Side-chain swaps in a minibinder against a bacteriocin immunity protein

The target is a bacteriocin immunity protein from Lactobacillaceae.

Target sequence: MSTQSQITQTQVLDAISRAALMLERQDAAQSGLQLLLNEFRRSLLQTSGQAATTVLYHGKIKSYLLQHPSNYPDSVAALSSLLDHFVAAQ

Starting binder sequence: DEEDLSNFTLSDETVKVFKKFMLRILKKKVKKEGKNKDIYEEAKKVAKNPNGIEKFLSLLERFAEKNKDPVFNKDLRKNVALIKSLQQ

Predicted structure:
């Protein structure tokens, strides 16, 4: 539990990038997720509220994945798990 | 305090995962069409160099130049453009 309390914004940004790189653009659900991930990345790079932004996009991503089932690459599950742990530590 | 992300670069793990993903895609295409194996083999060799991402990307673009499947090539080029955007 406590070992995840120091997830860094660099780790979050890297996980976003890894997930975005493996999405299949021919799949409509995965294409939409790529747009959401690009928005999340841009927001983190441009904001003074990185933690609040991460909490916001965790919610957006979780909702998106529930509403748009697909055969997402493992990097998406890894990102979702990382964000779950980030939010739990807040 | 918030992190300074202005000098963010992709982790070695993320770059490695990208290279493996791209090589798998190229391998399937070469196996299906029996063409451009030379470019795939060179990309596989270059991928082993952790500092060789730019050469690796140029080989992906060369694959797209020689390959005659426009849908595949468009998607491959978008992957190249995406990783380049994430490195900056």
């Amino acid at each position: 539990m406590s070992t995840q309390s120091q997830i860094t914004q660099t780790q979050v940004l890297d996980a976003i990038s890894r997930a975005a790189l493996m999405l299949e653009r021919q799949d409509a659900a995965q294409s939409g997720l790529q747009l959401l991930l690009n928005e999340f990345r841009r927001s983190l790079l441009q904001t003074s509220g990185q933690a609040a932004t991460t909490v916001l996009y965790h919610g957006k991503i979780k909702s998106y994945l529930l509403q748009h089932p697909s055969n997402y690459p493992d990097s998406v599950a890894a990102l979702s798990s990382l964000l779950d742990h980030f939010v739990a530590a807040q | 305090d918030e992190e300074d992300l202005s000098n963010f670069t992709l982790s070695d793990e993320t770059v490695k995962v990208f290279k493996k993903f791209m090589l798998r895609i190229l391998k399937k295409k070469v196996k299906k069409e029996g063409k451009n194996k030379d470019i795939y083999e060179e990309a596989k060799k270059v991928a082993k160099n952790p500092n060789g991402i730019e050469k690796f990307l140029s080989l992906l673009e060369r694959f797209a130049e020689k390959n005659k499947d426009p849908v595949f090539n468009k998607d491959l080029r978008k992957n190249v453009a995406l990783i380049k955007s994430l490195q900056q």

All structures and binding outcomes described here are computed by a model, and none has been measured.

Q: The starting design is the first incumbent, the best design so far. Its Val17, in helix 1, rests against the target's Arg18 and Met22. What comes of swapping valine 17 to tryptophan?

A: Computed binding goes down, and valine stays. Tryptophan keeps the contact with Met22 but trades Arg18 for the target's Leu21. Its large ring probably fits this spot less well than a compact side chain.

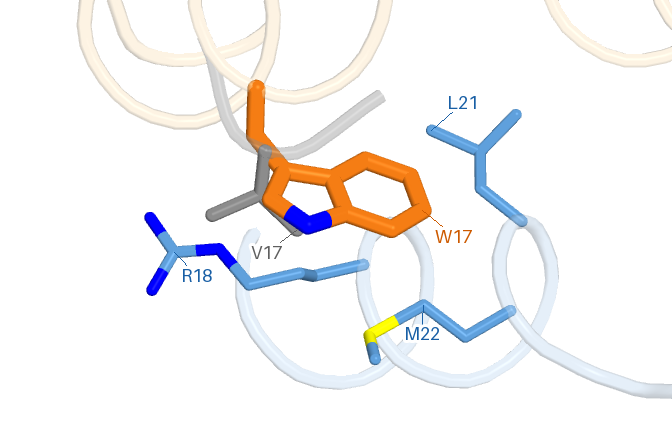
Valine 17 to tryptophan, with the old side chain in gray, the new one in orange, and target residues Arg18, Leu21 and Met22 in blue. Here and below, any dashes link polar atoms that lie close in one sampled model; a bond that most other predictions lack is treated as absent in the text.

Q: In helix 4, the binder's Leu82 lies against the target's Leu21. How does leucine 82 to isoleucine fare?

A: The variant is far inferior by the score and is dropped. Isoleucine still touches Leu21, so the contacts do not explain the loss. Branching closer to the backbone may suit this helical site poorly.

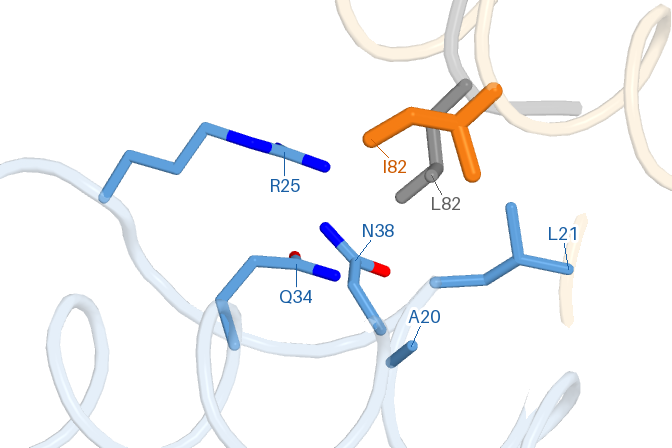
Leucine 82 to isoleucine, with target residues Ala20, Leu21, Arg25, Gln34 and Asn38.

Q: Glu13, in the binder's helix 1, forms a salt bridge with the target's Arg18. What does glutamate 13 to tyrosine do?

A: It is predicted to be severely damaging, so glutamate remains. The model cannot place this variant on the target with confidence. A neutral ring cannot supply the charge that pairs with Arg18, which is a plausible cause.

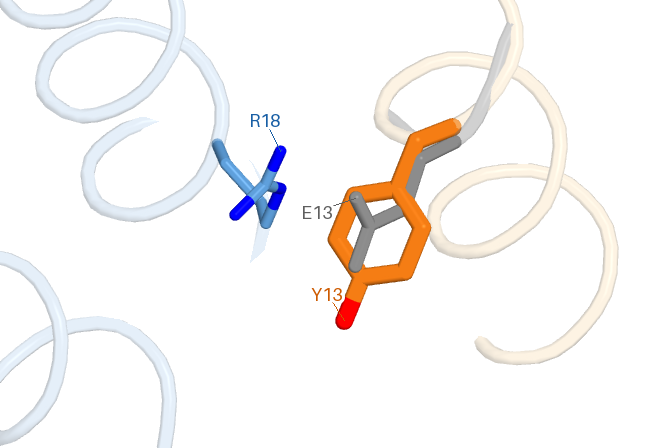
Glutamate 13 to tyrosine, with the variant overlaid on the incumbent's pose beside target Arg18.

Q: The binder's Phe21, also in helix 1, leans on the target's Met22. What is the effect of phenylalanine 21 to tyrosine?

A: Computed binding is about the same, and the incumbent stands. Tyrosine meets Met22 too, suggesting that either ring serves and the added hydroxyl contributes little.

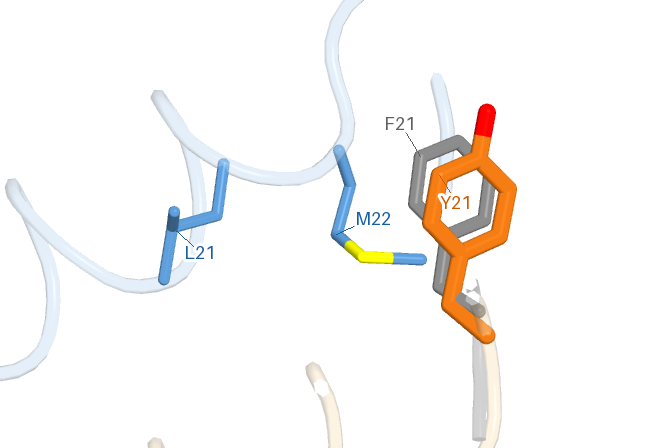
Phenylalanine 21 to tyrosine, with target residues Leu21 and Met22.

Q: Leu5, in the binder's opening loop, nestles among the target's Gln9, Leu13, Leu44 and Leu45. How does leucine 5 to tyrosine compare?

A: By the model, the variant is much less likely to bind, and leucine is kept. No reliable bound arrangement emerges. This mostly nonpolar patch probably has trouble accommodating a longer, rigid side chain with a polar tip.

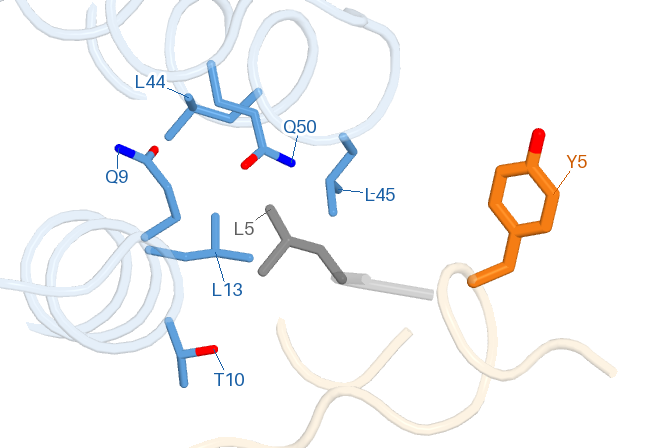
Leucine 5 to tyrosine, overlaid on the incumbent's pose among target residues including Gln9, Leu13, Leu44 and Leu45.

Q: Gln87, in the loop at the binder's far end, makes no lasting contact with the target. What follows from glutamine 87 to methionine?

A: The swap is predicted to be tolerated, without a gain, and is not carried forward. Methionine finds no steady partner either, so the position seems to lie outside the interface.

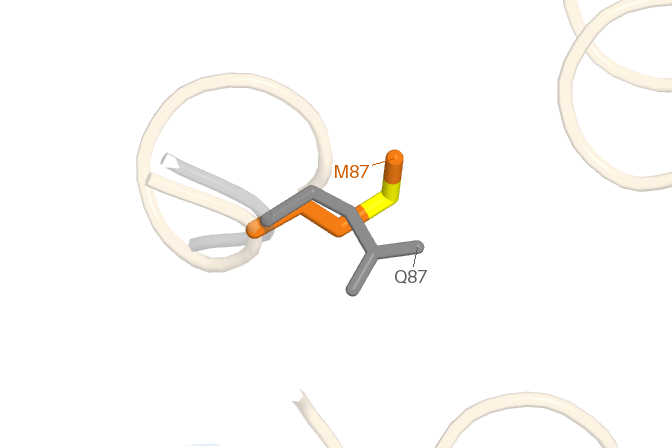
Glutamine 87 to methionine, with no target residue near enough to be drawn.

Q: Glu3, in the binder's opening loop, touches the target's Thr8 and Gln9. It hydrogen bonds to the target backbone at Gln9 and Thr10 and to the Thr10 side chain, while its own backbone bonds to target Gln50. What about glutamate 3 to isoleucine?

A: The calculation strongly disfavors it, and glutamate stays. Only the backbone bond to Gln50 survives. Nearby, binder Glu2 stops resting on target Gln50, and binder Leu5 loses target Gln9. A carboxylate suits the exposed backbone amides at the start of a helix, and isoleucine cannot accept their hydrogen bonds, so the loop likely loses an anchor.

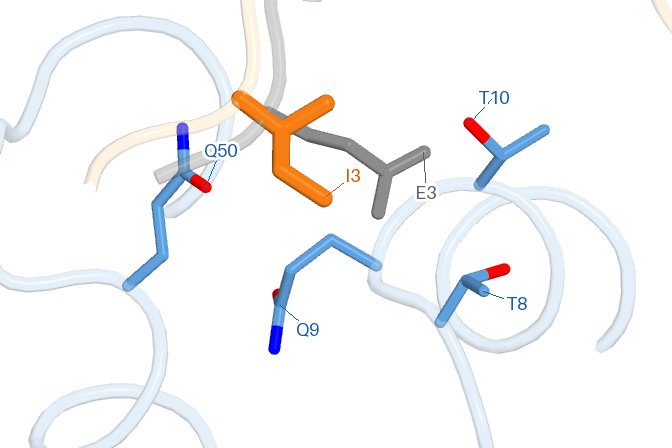
Glutamate 3 to isoleucine, with target residues Thr8, Gln9, Thr10 and Gln50.

Q: Val71 sits in the binder's helix 4 without consistently touching the target. How does valine 71 to alanine turn out?

A: It is roughly level with the incumbent by the score, so valine remains. Alanine also has no regular target contact, and trimming this side chain apparently removes nothing the interface needs.

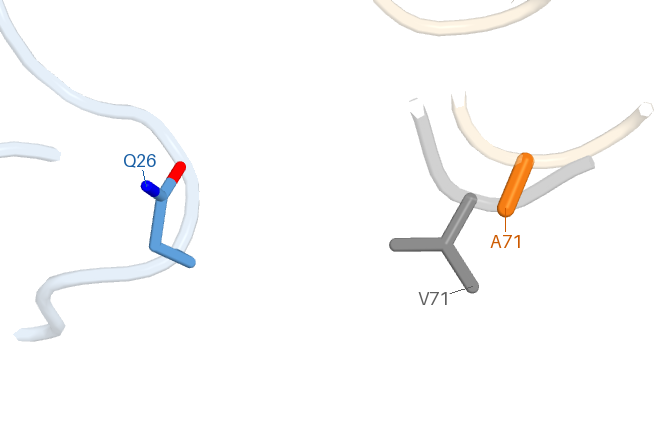
Valine 71 to alanine, with target residue Gln26.

Q: Further along helix 4, the binder's Asn79 hydrogen bonds to the target's Arg25. What happens with asparagine 79 to arginine?

A: Computed binding goes up, and this variant becomes the incumbent. Arg79 hydrogen bonds to the target backbone at Leu21 and Leu23, where a helix gives way to a loop. A long hydrogen bond donor suits the carbonyls exposed at a helix end, and that benefit seems to outweigh sitting near the positive charge of Arg25.

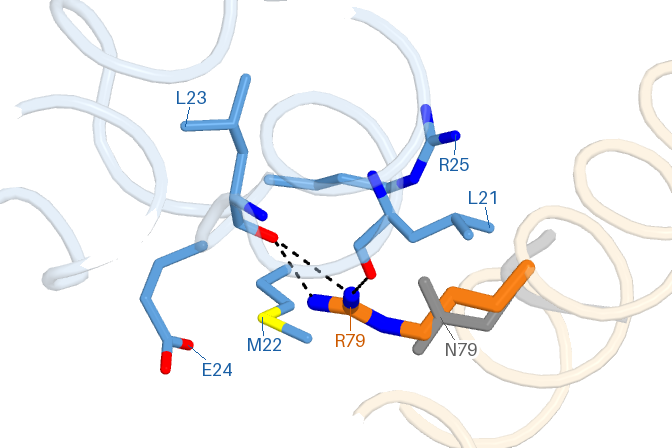
Asparagine 79 to arginine, with target residues Leu21, Met22, Leu23, Glu24 and Arg25.

Q: Phe8, in the binder's opening loop, covers the target's Thr10, Leu13 and Asp14. With Arg79 in place, what does phenylalanine 8 to asparagine do?

A: Computed binding falls sharply, and phenylalanine is retained. Asparagine holds no steady contact with the target. Binder Glu2 also lets go of target Ser48 and Gln50, although the backbone of binder Leu86 gains a bond to target Arg41. The ring probably buries nonpolar surface and steadies the loop in a way a small polar group cannot.

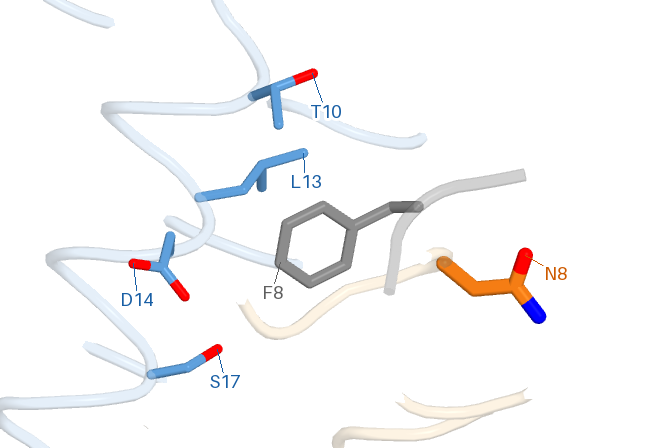
Phenylalanine 8 to asparagine, with target residues Thr10, Leu13, Asp14 and Ser17.

Q: At the end of helix 4, the binder's Leu86 contacts the target's Ser17, Leu21 and Arg41. How does the model judge leucine 86 to tyrosine?

A: The swap is predicted to be advantageous and joins Arg79 in the incumbent. Tyrosine keeps those neighbors, reaches target Ala20 and hydrogen bonds to target Asn38, while its backbone bonds to Arg41. Binder Leu82 gives up its own contact with Ala20. A broad ring with a polar tip appears to match this partly nonpolar, partly polar surface.

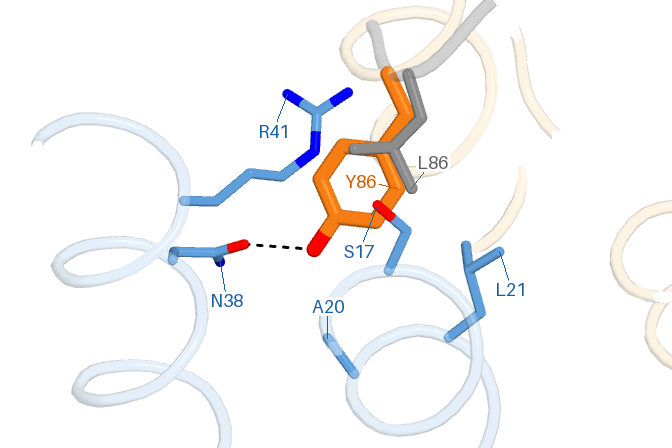
Leucine 86 to tyrosine, with target residues Ser17, Ala20, Leu21, Asn38 and Arg41.

Q: The incumbent still has Phe21 in helix 1, against the target's Met22. What results from phenylalanine 21 to lysine?

A: This variant is superior by the score, so Lys21 is carried forward with Arg79 and Tyr86. Lysine still lies along Met22 and adds a salt bridge to target Glu24, though binder Arg79 loses its bond to the backbone of target Leu21. Since tyrosine made little difference here, the positive charge is the likely source of the gain.

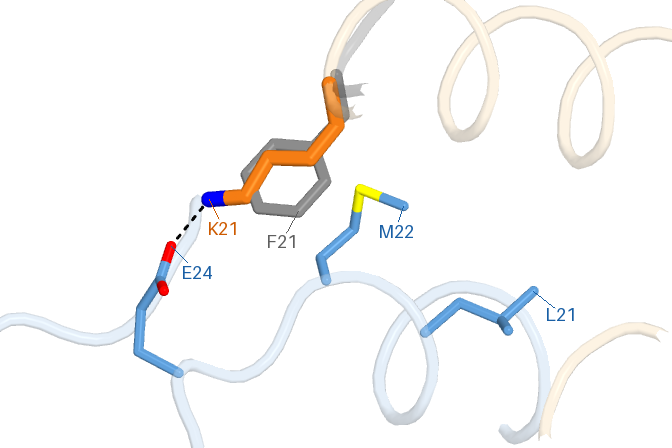
Phenylalanine 21 to lysine, with target residues Leu21, Met22 and Glu24.

Q: The binder's Ile83, in helix 4, sits against the target's Leu21. Where does isoleucine 83 to phenylalanine leave the design?

A: It is about as likely to bind as before, by the model, and isoleucine stays. The ring meets the same Leu21, and binder Val17 regains contact with target Arg18. There seems to be room for a larger nonpolar group, but little reward for it.

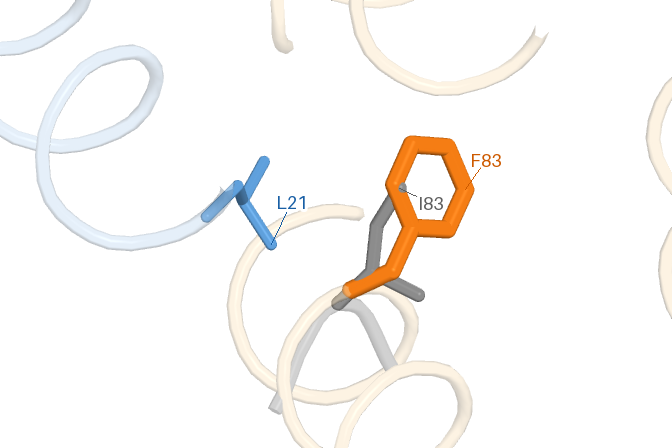
Isoleucine 83 to phenylalanine, with target residue Leu21.

Q: Lys78, in the binder's helix 4, rests against the target's Arg25, placing positive charges close together. What is the outcome of lysine 78 to aspartate?

A: The calculation has no real preference, and the incumbent is unchanged. Aspartate only grazes Arg25. Relief from repulsion may be offset by lost packing, or the position may simply matter little.

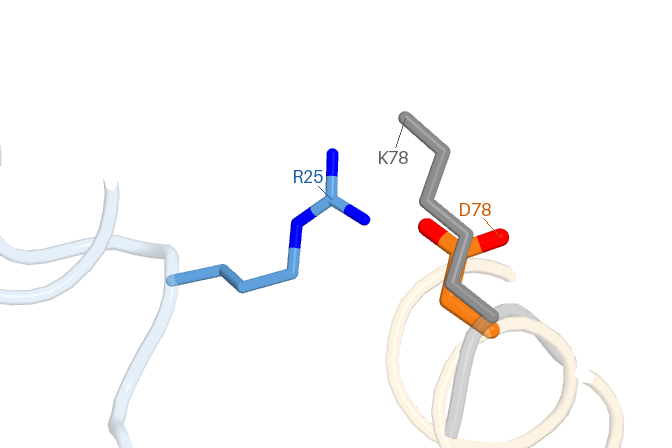
Lysine 78 to aspartate, with target residue Arg25.

Q: The binder's Tyr86, in helix 4, spans the target's Ser17, Ala20, Leu21 and Arg41, with hydrogen bonds to Asn38 and, through its backbone, Arg41. How does tyrosine 86 to arginine fare?

A: It is heavily disfavored by the calculation, and tyrosine remains. Arginine loses all those contacts and touches target Leu45 instead. Other contacts rearrange too, and binder Arg79 loses the salt bridge it makes with target Glu24 in the incumbent. Repulsion from Arg41, together with the missing ring, may shift the binder's position.

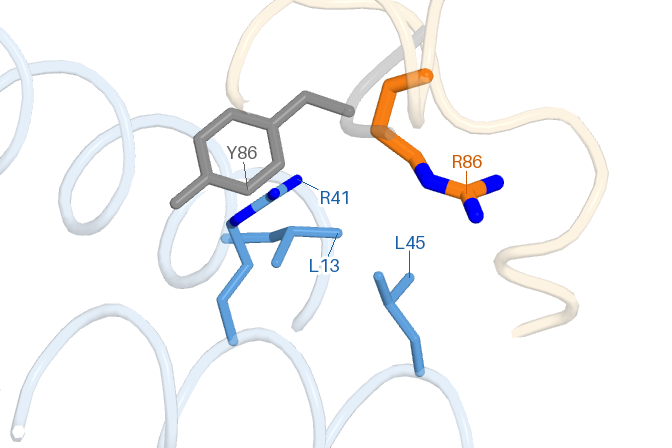
Tyrosine 86 to arginine, with the incumbent overlaid on the variant's pose near target residues Leu13, Arg41 and Leu45.

Q: Starting from the same incumbent, with Tyr86 lying over that patch and bonded to target Asn38, what does tyrosine 86 to valine do?

A: The variant is inferior by the score and is set aside. Valine touches target Ser17 and Arg41 but loses Ala20, Leu21 and the hydrogen bonds, while binder Leu82 picks up Ala20 again. Valine is probably too short to cover the site, though it avoids the charge conflict that arginine may bring.

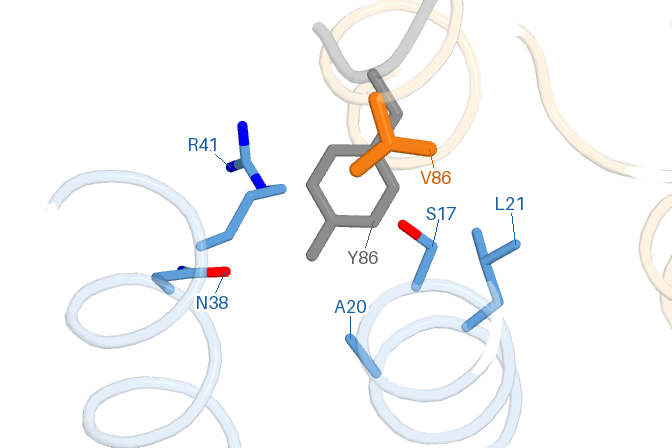
Tyrosine 86 to valine, with target residues Ser17, Ala20, Leu21, Asn38 and Arg41.

Q: Glu2, in the binder's opening loop, lies against the target's Gly49 and Gln50 and hydrogen bonds to the Gln50 backbone. What comes of glutamate 2 to glutamine?

A: Computed binding hardly moves, and glutamate is kept. Glutamine bonds to the target backbone at Thr47 and Gln50 and touches Ser48 and Gln50. Either polar side chain can engage this stretch, so the negative charge appears dispensable.

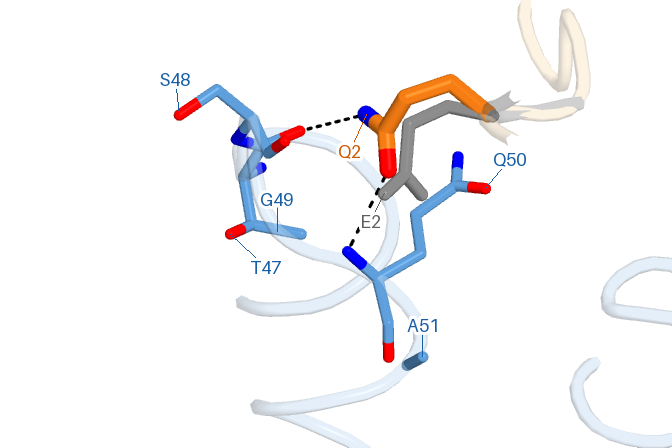
Glutamate 2 to glutamine, with target residues Thr47, Ser48, Gly49, Gln50 and Ala51.

Q: In helix 4, the binder's Lys78 still lies beside the like-charged Arg25 of the target. What is the effect of lysine 78 to glycine?

A: The swap is predicted to be tolerated but brings no advantage, so lysine stays. The glycine backbone hydrogen bonds to Arg25, and binder Glu2 gains a bond to the backbone of target Gly49. Taken with the aspartate result, this suggests that the side chain at position 78 contributes little overall.

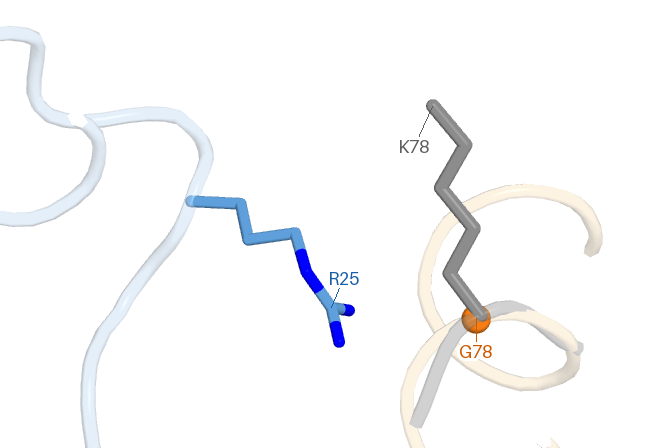
Lysine 78 to glycine, with target residue Arg25.

The best design overall carries asparagine 79 to arginine, leucine 86 to tyrosine and phenylalanine 21 to lysine. It is far superior to the starting design by the score, and its interface is predicted with confidence.

Final binder sequence: DEEDLSNFTLSDETVKVFKKKMLRILKKKVKKEGKNKDIYEEAKKVAKNPNGIEKFLSLLERFAEKNKDPVFNKDLRKRVALIKSYQQ

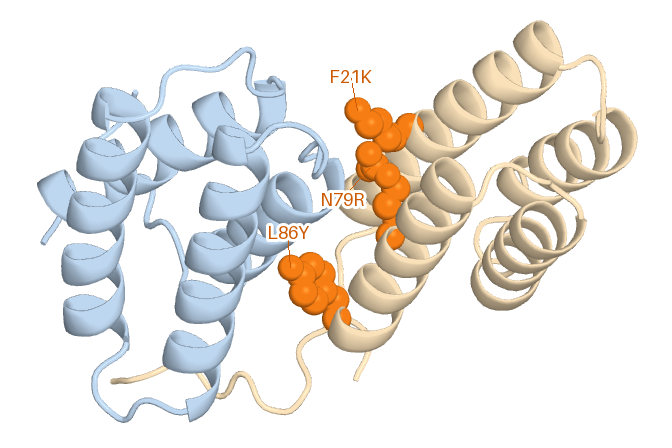
The whole final complex, with the target in pale blue, the binder in pale orange and the side chains that differ from the start as orange spheres.

Against this target, the predictions favor a binder that engages through its opening loop and helices 1 and 4. In the loop, they favor glutamate at position 3 to hydrogen bond with target Gln9 and Thr10, and leucine at 5 and phenylalanine at 8 to cover the surface around target Leu13. In helix 1, they prefer a compact valine at 17 and a lysine at 21 that lies along target Met22 and pairs with Glu24. Glutamate at 13 is also preferred to tyrosine, although its salt bridge is absent from the final model.

In helix 4, the predictions favor arginine at 79, which ends up paired with target Glu24, leucine at 82 against target Leu21, and tyrosine at 86 for broad packing and a hydrogen bond to target Asn38. Binder positions 2, 71, 78, 83 and 87 tolerate the swaps tried. The changes to avoid, by the model, are bulky rings at 5, 13 or 17, a nonpolar side chain at 3, a small polar one at 8, isoleucine at 82, and a short or positively charged one at 86.